Student: The target is a polymerase nucleotidyl transferase domain-containing protein, with this sequence: MRKNLVDISLRLHKEKRKYFENYKIYCKRIKEIAESILGEVKVLVFGSVIKNKHQPTSDIDVLIISENLPQNFDERARIRTEIKSKIAPFSPFQIHLSTPEEFDNWYKNFLKDEYEEV

The starting minibinder is: MSEMLRRFRRRFNGLVRSLRRLLEAVEKDDDDEVPEESFPKIALLRSSIKDVINDFQFFFFQQFKEYGGGGVSEEDTEFLIFLIRFERRYLN

The two are predicted to dock like this:
């Protein structure tokens, strides 16, 4: 039903507002959670939130860089779900996982200098 | 079709199926509001689908970078375009 889809969108928008307004605090917590799972990490925030161009439906993009990251995508998905579940069930954070090599080969060129280190 | 493409398709389709079932169950309730216990599940499924889309984008461009464009198939490209359109239409 279209009513339920509109209601879902409105509730997601309301829940996301506090995360956008306070994203730095939540990203520090994400870093701590990631450290507990992966050990030493570097955490970057990027996307519309740091450009002050975010929309109500935007995500908060967080890149977690770790040498200890498994190569298997299913194992990476499990790690992302664990991190998201420890922050909020409404998960406005889009978690990207990368090794330092993957960062140098892909994310660095994509992001250039448009990110904040946590 | 490559094994990686099959894995991504399977993961994506499974998550979308789960989301559709949940949304259909909510719509059969004559109440105008989404049940409180369903909303976190819906949000998690939407986020998980975005994760698969992002993972496929990463896989696609790693293949593209490693093999100079010849490392991705027509089917890979078609799936990428489909996923981008899906995200814009259903997950924004």
């Amino acid at each position: 039903m279209r009513k339920n889809l509109v209601d879902i969108s409105l509730r997601l928008h309301k829940e996301k507002r506090k995360y956008f307004e306070n994203y730095k605090i939540y990203c520090k917590r994400i870093k701590e959670i990631a450290e507990s799972i992966l050990g030493e990490v570097k955490v970057l925030v990027f996307g519309s939130v740091i450009k002050n161009k975010h929309q109500p439906t935007s995500d908060i993009d967080v890149l977690i860089i770790s040498e200890n990251l498994p190569q298997n995508f299913d194992e990476r998905a499990r790690i992302r779900t664990e991190i998201k579940s420890k922050i909020a069930p409404f998960s406005p954070f889009q978690i990207h996982l990368s090794t330092p090599e993957e960062f140098d080969n892909w994310y660095k060129n994509f992001l250039k200098d448009e990110y904040e280190e946590v | 079709m490559s094994e990686m493409l099959r894995r991504f398709r399977r993961r994506f389709n499974g998550l979308v199926r789960s989301l559709r079932r949940l949304l259909e169950a909510v719509e059969k309730d004559d109440d105008d509001e989404v049940p409180e216990e369903s909303f976190p599940k819906i949000a998690l499924l939407r986020s998980s689908i975005k994760d698969v889309i992002n993972d496929f984008q990463f896989f696609f461009f790693q293949q593209f970078k490693e093999y100079g464009g010849g490392g991705v198939s027509e089917e890979d490209t078609e799936f990428l375009i489909f996923l981008i359109r899906f995200e814009r239409r259903y997950l924004n």

Tutor: All structures and effects on binding discussed here are computed predictions, not measurements.

Student: How does the first candidate do, with Phe8His and Lys65Arg in the binder?

Tutor: It ranks lower, so the start remains our working design. There, Phe8 rests against the target's Phe73, while Lys65 touches the target's Asn105 and hydrogen-bonds to its backbone. The candidate cannot be placed reliably on the target, so its contacts are unknown, and neither mutation can be blamed alone.

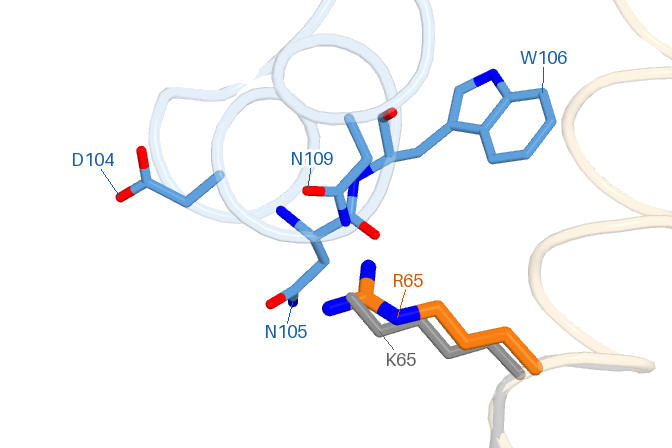
Lys65Arg, overlaid on the earlier design's pose, with the old side chain gray, the new one orange, and target residues Asp104, Asn105, Trp106 and Asn109 blue. Throughout, dashed lines are the polar contacts of just the one model drawn; the discussion ignores those that don't recur across predictions.

Student: What about Leu23Gln with Lys65Gln?

Tutor: The ranking hardly moves, and neither is kept. Gln23 loses leucine's contact with the target's Leu5, and Gln65 only grazes the target's Asn105 and Trp106. The binder's Glu27 also lets go of the target's Met1. These contacts seem to contribute little.

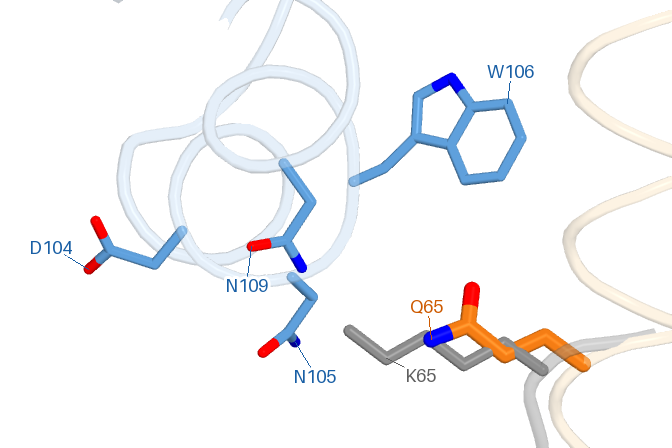
Lys65Gln beside the target's Asp104, Asn105, Trp106 and Asn109.

Student: And Arg46Glu together with Asn92Ala?

Tutor: That candidate ranks about level, leaving the working design unchanged. Arg46 lies against the target's Leu12, whereas glutamate finds no lasting partner. At the binder's tail, alanine only brushes the target's Thr57, where Asn92 makes fuller contact. The binder's Ser47 gains packing against the target's Lys84, with no evident net benefit.

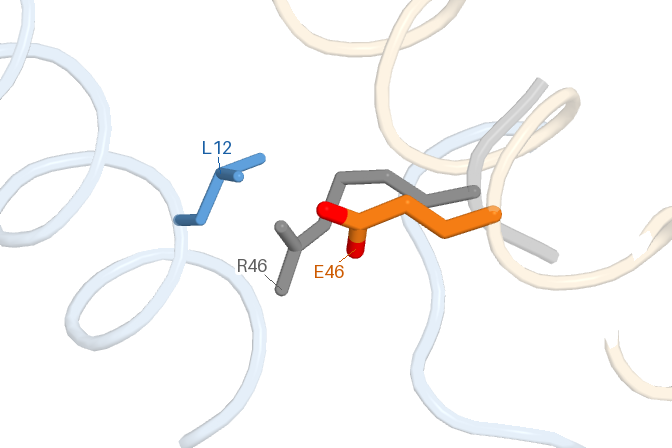
Arg46Glu near the target's Leu12.

Student: What happens with Phe39Arg and Ile42Met?

Tutor: They rank lower and are dropped. Both sit in the binder's second helix, where Phe39 covers the target's Ile8, Arg11, Leu12 and Phe90, and Ile42 meets that same Ile8. No dependable arrangement emerges for the candidate. A positive charge on a greasy patch, beside a target arginine, is plausibly unfavorable, though the methionine could also contribute.

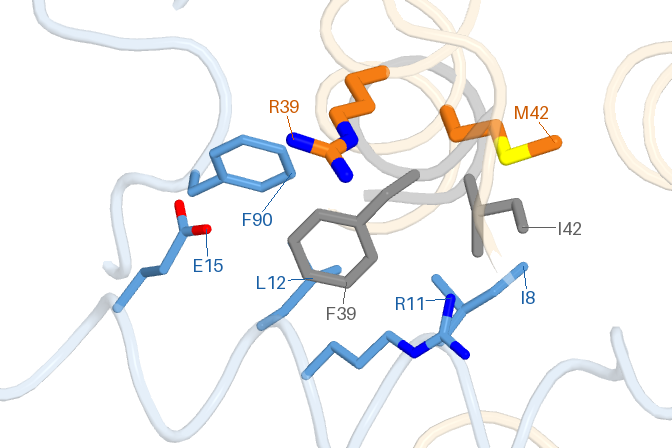
Phe39Arg and Ile42Met with the target's Ile8, Arg11, Leu12, Glu15 and Phe90.

Student: How do Pro40Ala and Asp51Gly fare?

Tutor: This candidate ranks far higher and becomes the working design. Pro40 scarcely reaches the target's Pro89, but alanine settles against both Pro89 and Phe90. Asp51 forms salt bridges with the target's Arg80 and Lys84 and a hydrogen bond to its Gln94; glycine trades these for a backbone hydrogen bond to Arg80. Elsewhere, the binder's Leu44 reaches the target's Thr81, and the binder's Arg11 meets the target's Ala77, though near the like-charged Arg78.

Removing the side chain at 51 may let the second helix sit closer, and replacing proline may regularize that helix. Since the mutations arrive together, the credit cannot be divided.

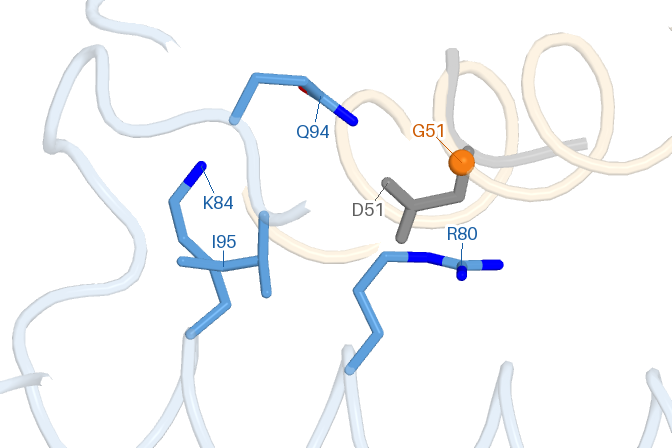
Asp51Gly facing the target's Arg80, Lys84, Gln94 and Ile95.

Student: From there, what do Phe39Met and Phe58Leu do?

Tutor: The pair ranks higher, and both carry forward. Met39 keeps the target's Ile8, Arg11 and Leu12, though not Phe90 in this prediction. Leu58 keeps the target's Glu102 and Trp106 while giving up Phe73 and Tyr107. The binder's Gln62 also gains a hydrogen bond to Glu102. Apparently hydrophobic side chains can serve at both sites without an aromatic ring, but which mutation helps is unresolved.

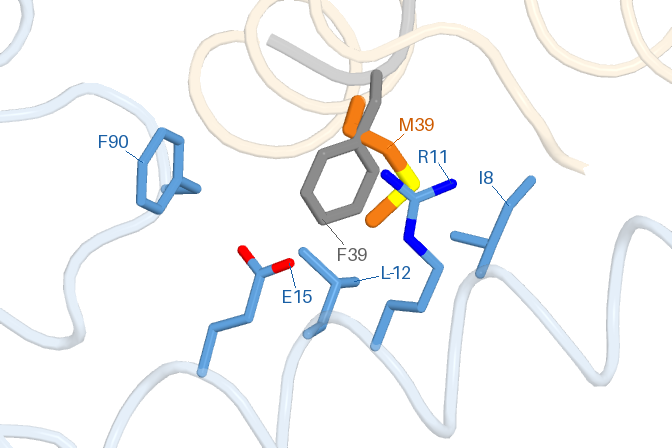
Phe39Met among the target's Ile8, Arg11, Leu12, Glu15 and Phe90.

Student: What about Gln62Met alone?

Tutor: It ranks higher and joins the working design. Glutamine's hydrogen bond to the target's Glu102 gives way to methionine packing against Glu102 and Asn105. Along the same helix, the binder's Asn54 exchanges a hydrogen bond to the target's Tyr107 for contact with its His96. Even polar residues offer carbon surfaces, and a flexible nonpolar chain may fit these better than an amide, which is costly to remove from water.

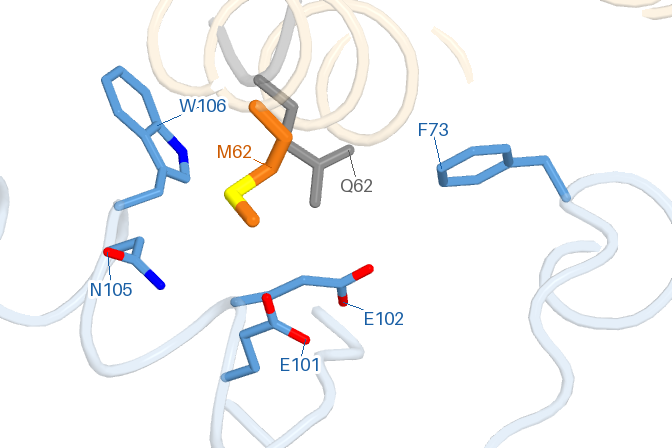
Gln62Met with the target's Phe73, Glu101, Glu102, Asn105 and Trp106.

Student: Where does Phe61Gly with Lys65Leu land?

Tutor: About even with the working design, which stays. Phe61 leans on the target's Trp106, which glycine hardly reaches. Position 65 shifts from the target's Asn105 to Trp106 on becoming leucine. Either leucine compensates for the missing ring, or the ring matters little.

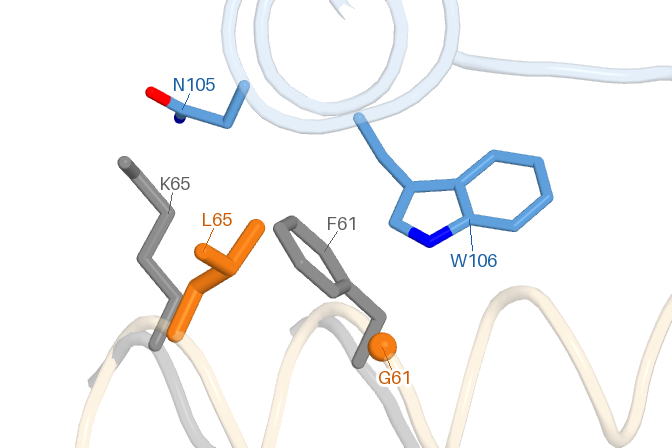
Phe61Gly and Lys65Leu beside the target's Asn105 and Trp106.

Student: And Phe61Gly by itself?

Tutor: Again the rank is essentially unchanged, and the mutation is not kept. Most of this position's contact with the target's Trp106 disappears, now without a leucine to compensate. That suggests the ring is dispensable, even though it sits at the interface.

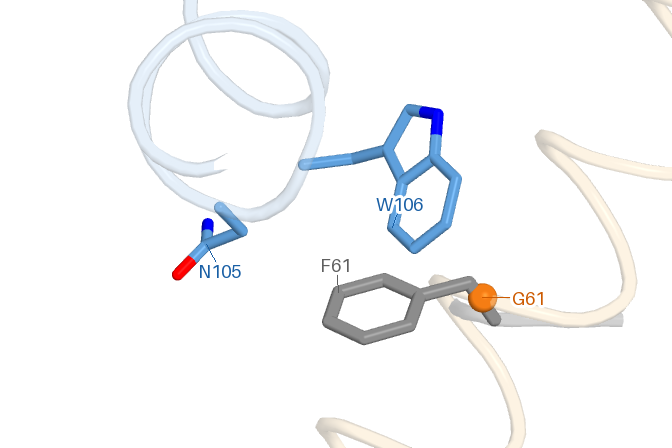
Phe61Gly near the target's Asn105 and Trp106.

Student: How does Phe8Leu compare?

Tutor: It ranks far lower, so phenylalanine stays in the first helix. Both side chains touch the target's Phe73, but with leucine, the binder's Arg11 leaves the target's Asp74 and the binder's Leu44 leaves the target's Thr81. New hydrogen bonds from the binder's Asn54 and Lys65 do not rescue it. Perhaps ring-to-ring packing seats the helices in a way that the smaller leucine cannot.

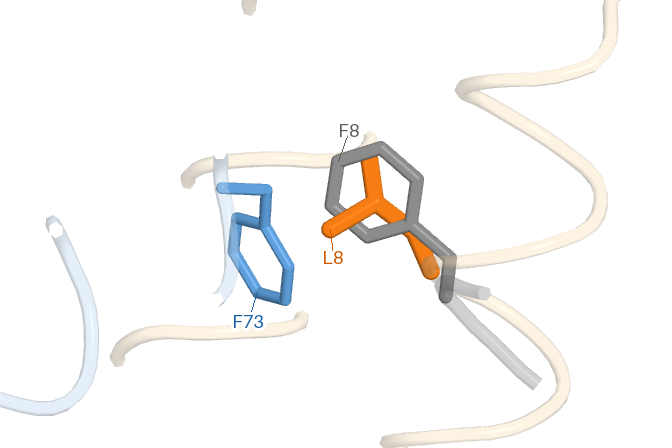
Phe8Leu next to the target's Phe73.

Student: What does Ser73Thr do in the binder?

Tutor: It makes no real difference to the rank, and serine stays. Neither residue at this loop position contacts the target consistently. The binder's Ser47 loses its hydrogen bond to the target's Lys84, apparently at little cost.

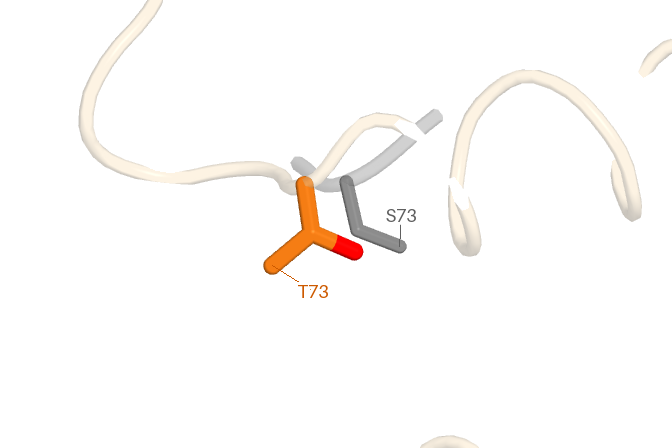
Ser73Thr, with no target residue close enough to draw.

Student: How about Asn54His and Lys65His?

Tutor: The result is roughly a tie, so neither is adopted. His54 keeps asparagine's contact with the target's His96 and adds its Gln94. His65 stays against the target's Asn105 and adds a hydrogen bond. Meanwhile, the binder's Ile42 and Ser48 lose their respective contacts with the target's Ile8 and Thr81, so gains and losses may cancel.

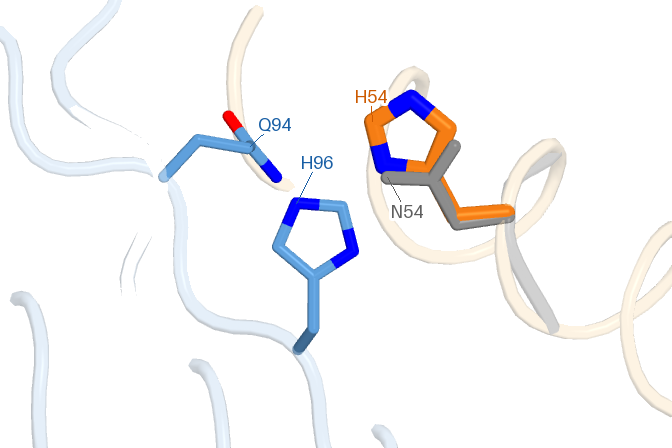
Asn54His beside the target's Gln94 and His96.

Student: What comes of Val52Ala with Gln57Ala?

Tutor: A far lower rank, and both are discarded. Position 52 only skims the target's Arg80 before and after, and position 57 has no consistent target partner, so their own contacts do not explain the drop. The binder's Arg11 does lose the target's Asp74 and Ala77. Altered packing between the binder's helices is one possible cause, but that is conjecture.

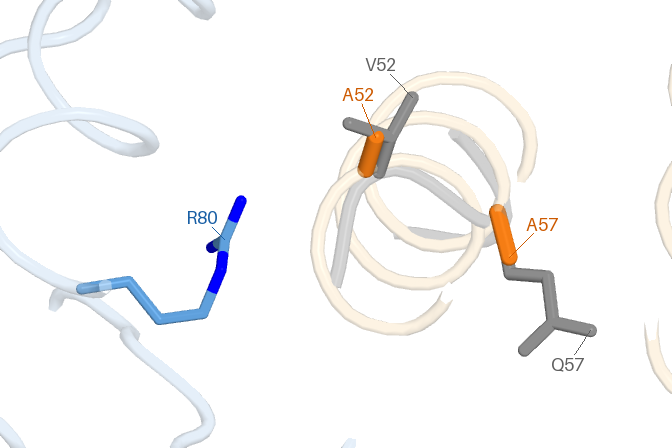
Val52Ala and Gln57Ala with the target's Arg80.

Student: And Ala40Pro combined with Asp55Phe?

Tutor: That candidate ranks far lower, and the working design stands. Ala40 normally touches the target's Pro89, while Asp55 lies against the target's Phe73 and forms a salt bridge with its Arg80. The candidate's placement is too uncertain to read contacts from. Phenylalanine cannot form that bridge, and proline may strain the helix, so either or both could be responsible.

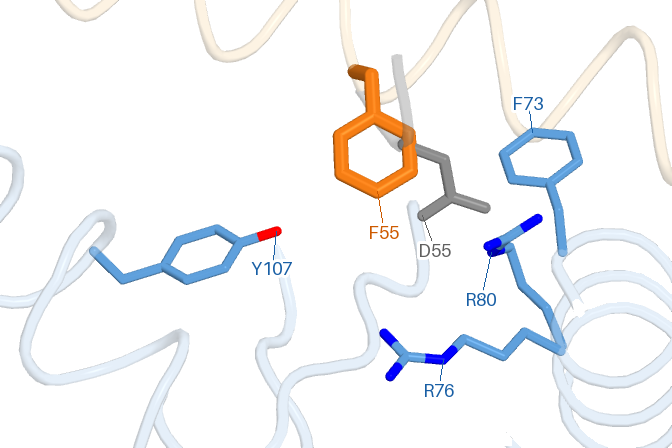
Asp55Phe among the target's Phe73, Arg76, Arg80 and Tyr107.

Student: What about Glu36Asp?

Tutor: It ranks much the same and is not retained. Glu36 has no stable target partner in the working design, whereas aspartate forms a salt bridge with the target's Arg11. The binder's Val34 also gains contact with the target's Ile8. Competition from water may leave the new charge pair worth little.

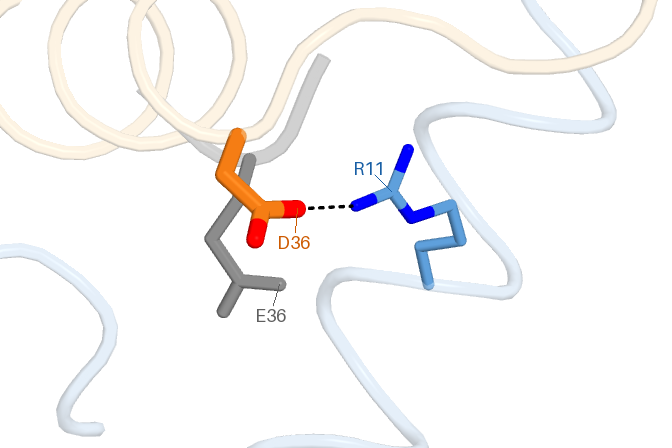
Glu36Asp near the target's Arg11.

Student: How does Gly51Leu turn out?

Tutor: It ranks far lower, so glycine remains. Leucine touches the target's Arg80, Gln94 and His96, but the backbone hydrogen bond to Arg80 is gone. The binder's Met39 and Leu44 also lose contact with the target's Phe90 and Thr81, respectively. Designs with aspartate or leucine here both trail their glycine counterparts, which suggests that a sizable side chain props the helix away from the target.

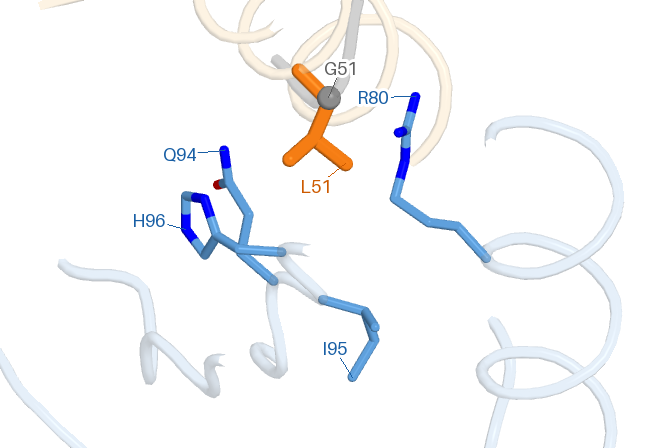
Gly51Leu facing the target's Arg80, Gln94, Ile95 and His96.

Student: Which design is best overall?

Tutor: The working design carrying Phe39Met, Pro40Ala, Asp51Gly, Phe58Leu and Gln62Met. It ranks far higher than the start, and its interface is predicted with confidence. Its sequence is: MSEMLRRFRRRFNGLVRSLRRLLEAVEKDDDDEVPEESMAKIALLRSSIKGVINDFQLFFFMQFKEYGGGGVSEEDTEFLIFLIRFERRYLN

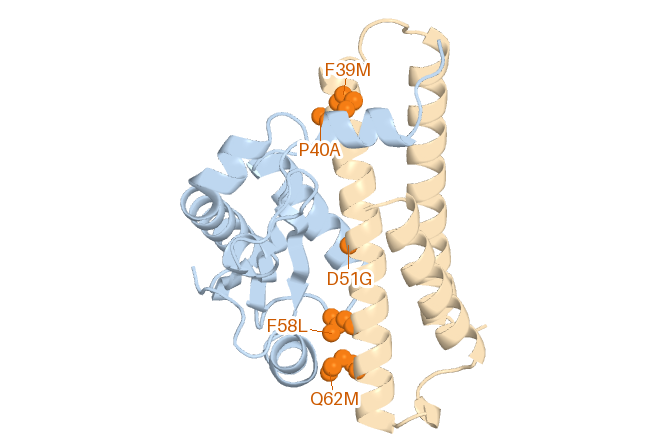
The final complex, with the target pale blue, the binder pale orange, and side chains that differ from the start as orange spheres.

Student: So what does this target want from a binder?

Tutor: The predictions favor a long helix lying close against the target, supported by a neighboring helix. The clearest evidence comes from single mutations: glycine over leucine at binder position 51, opposite the target's Arg80; phenylalanine over leucine at 8, against the target's Phe73; and methionine over glutamine at 62, against the target's Glu102 and Asn105.

Paired mutations give less certain guidance. They favor hydrophobic Met39 and Ile42 on the patch around the target's Ile8, small Ala40 by its Pro89, Leu58 against its Trp106, and acidic Asp55 paired with its Arg80. They also argue against trimming the binder's Val52 and Gln57 together, although these make little direct contact.

The changes to avoid, by these predictions, are bulk at 51 and loss of the ring at 8, and more tentatively positive charge at 39, proline at 40 and a large nonpolar group at 55. Binder positions 23, 36, 46, 54, 61, 65, 73 and 92 tolerate at least some substitution. Overall, close fit appears to matter more for predicted binding than extra salt bridges or hydrogen bonds.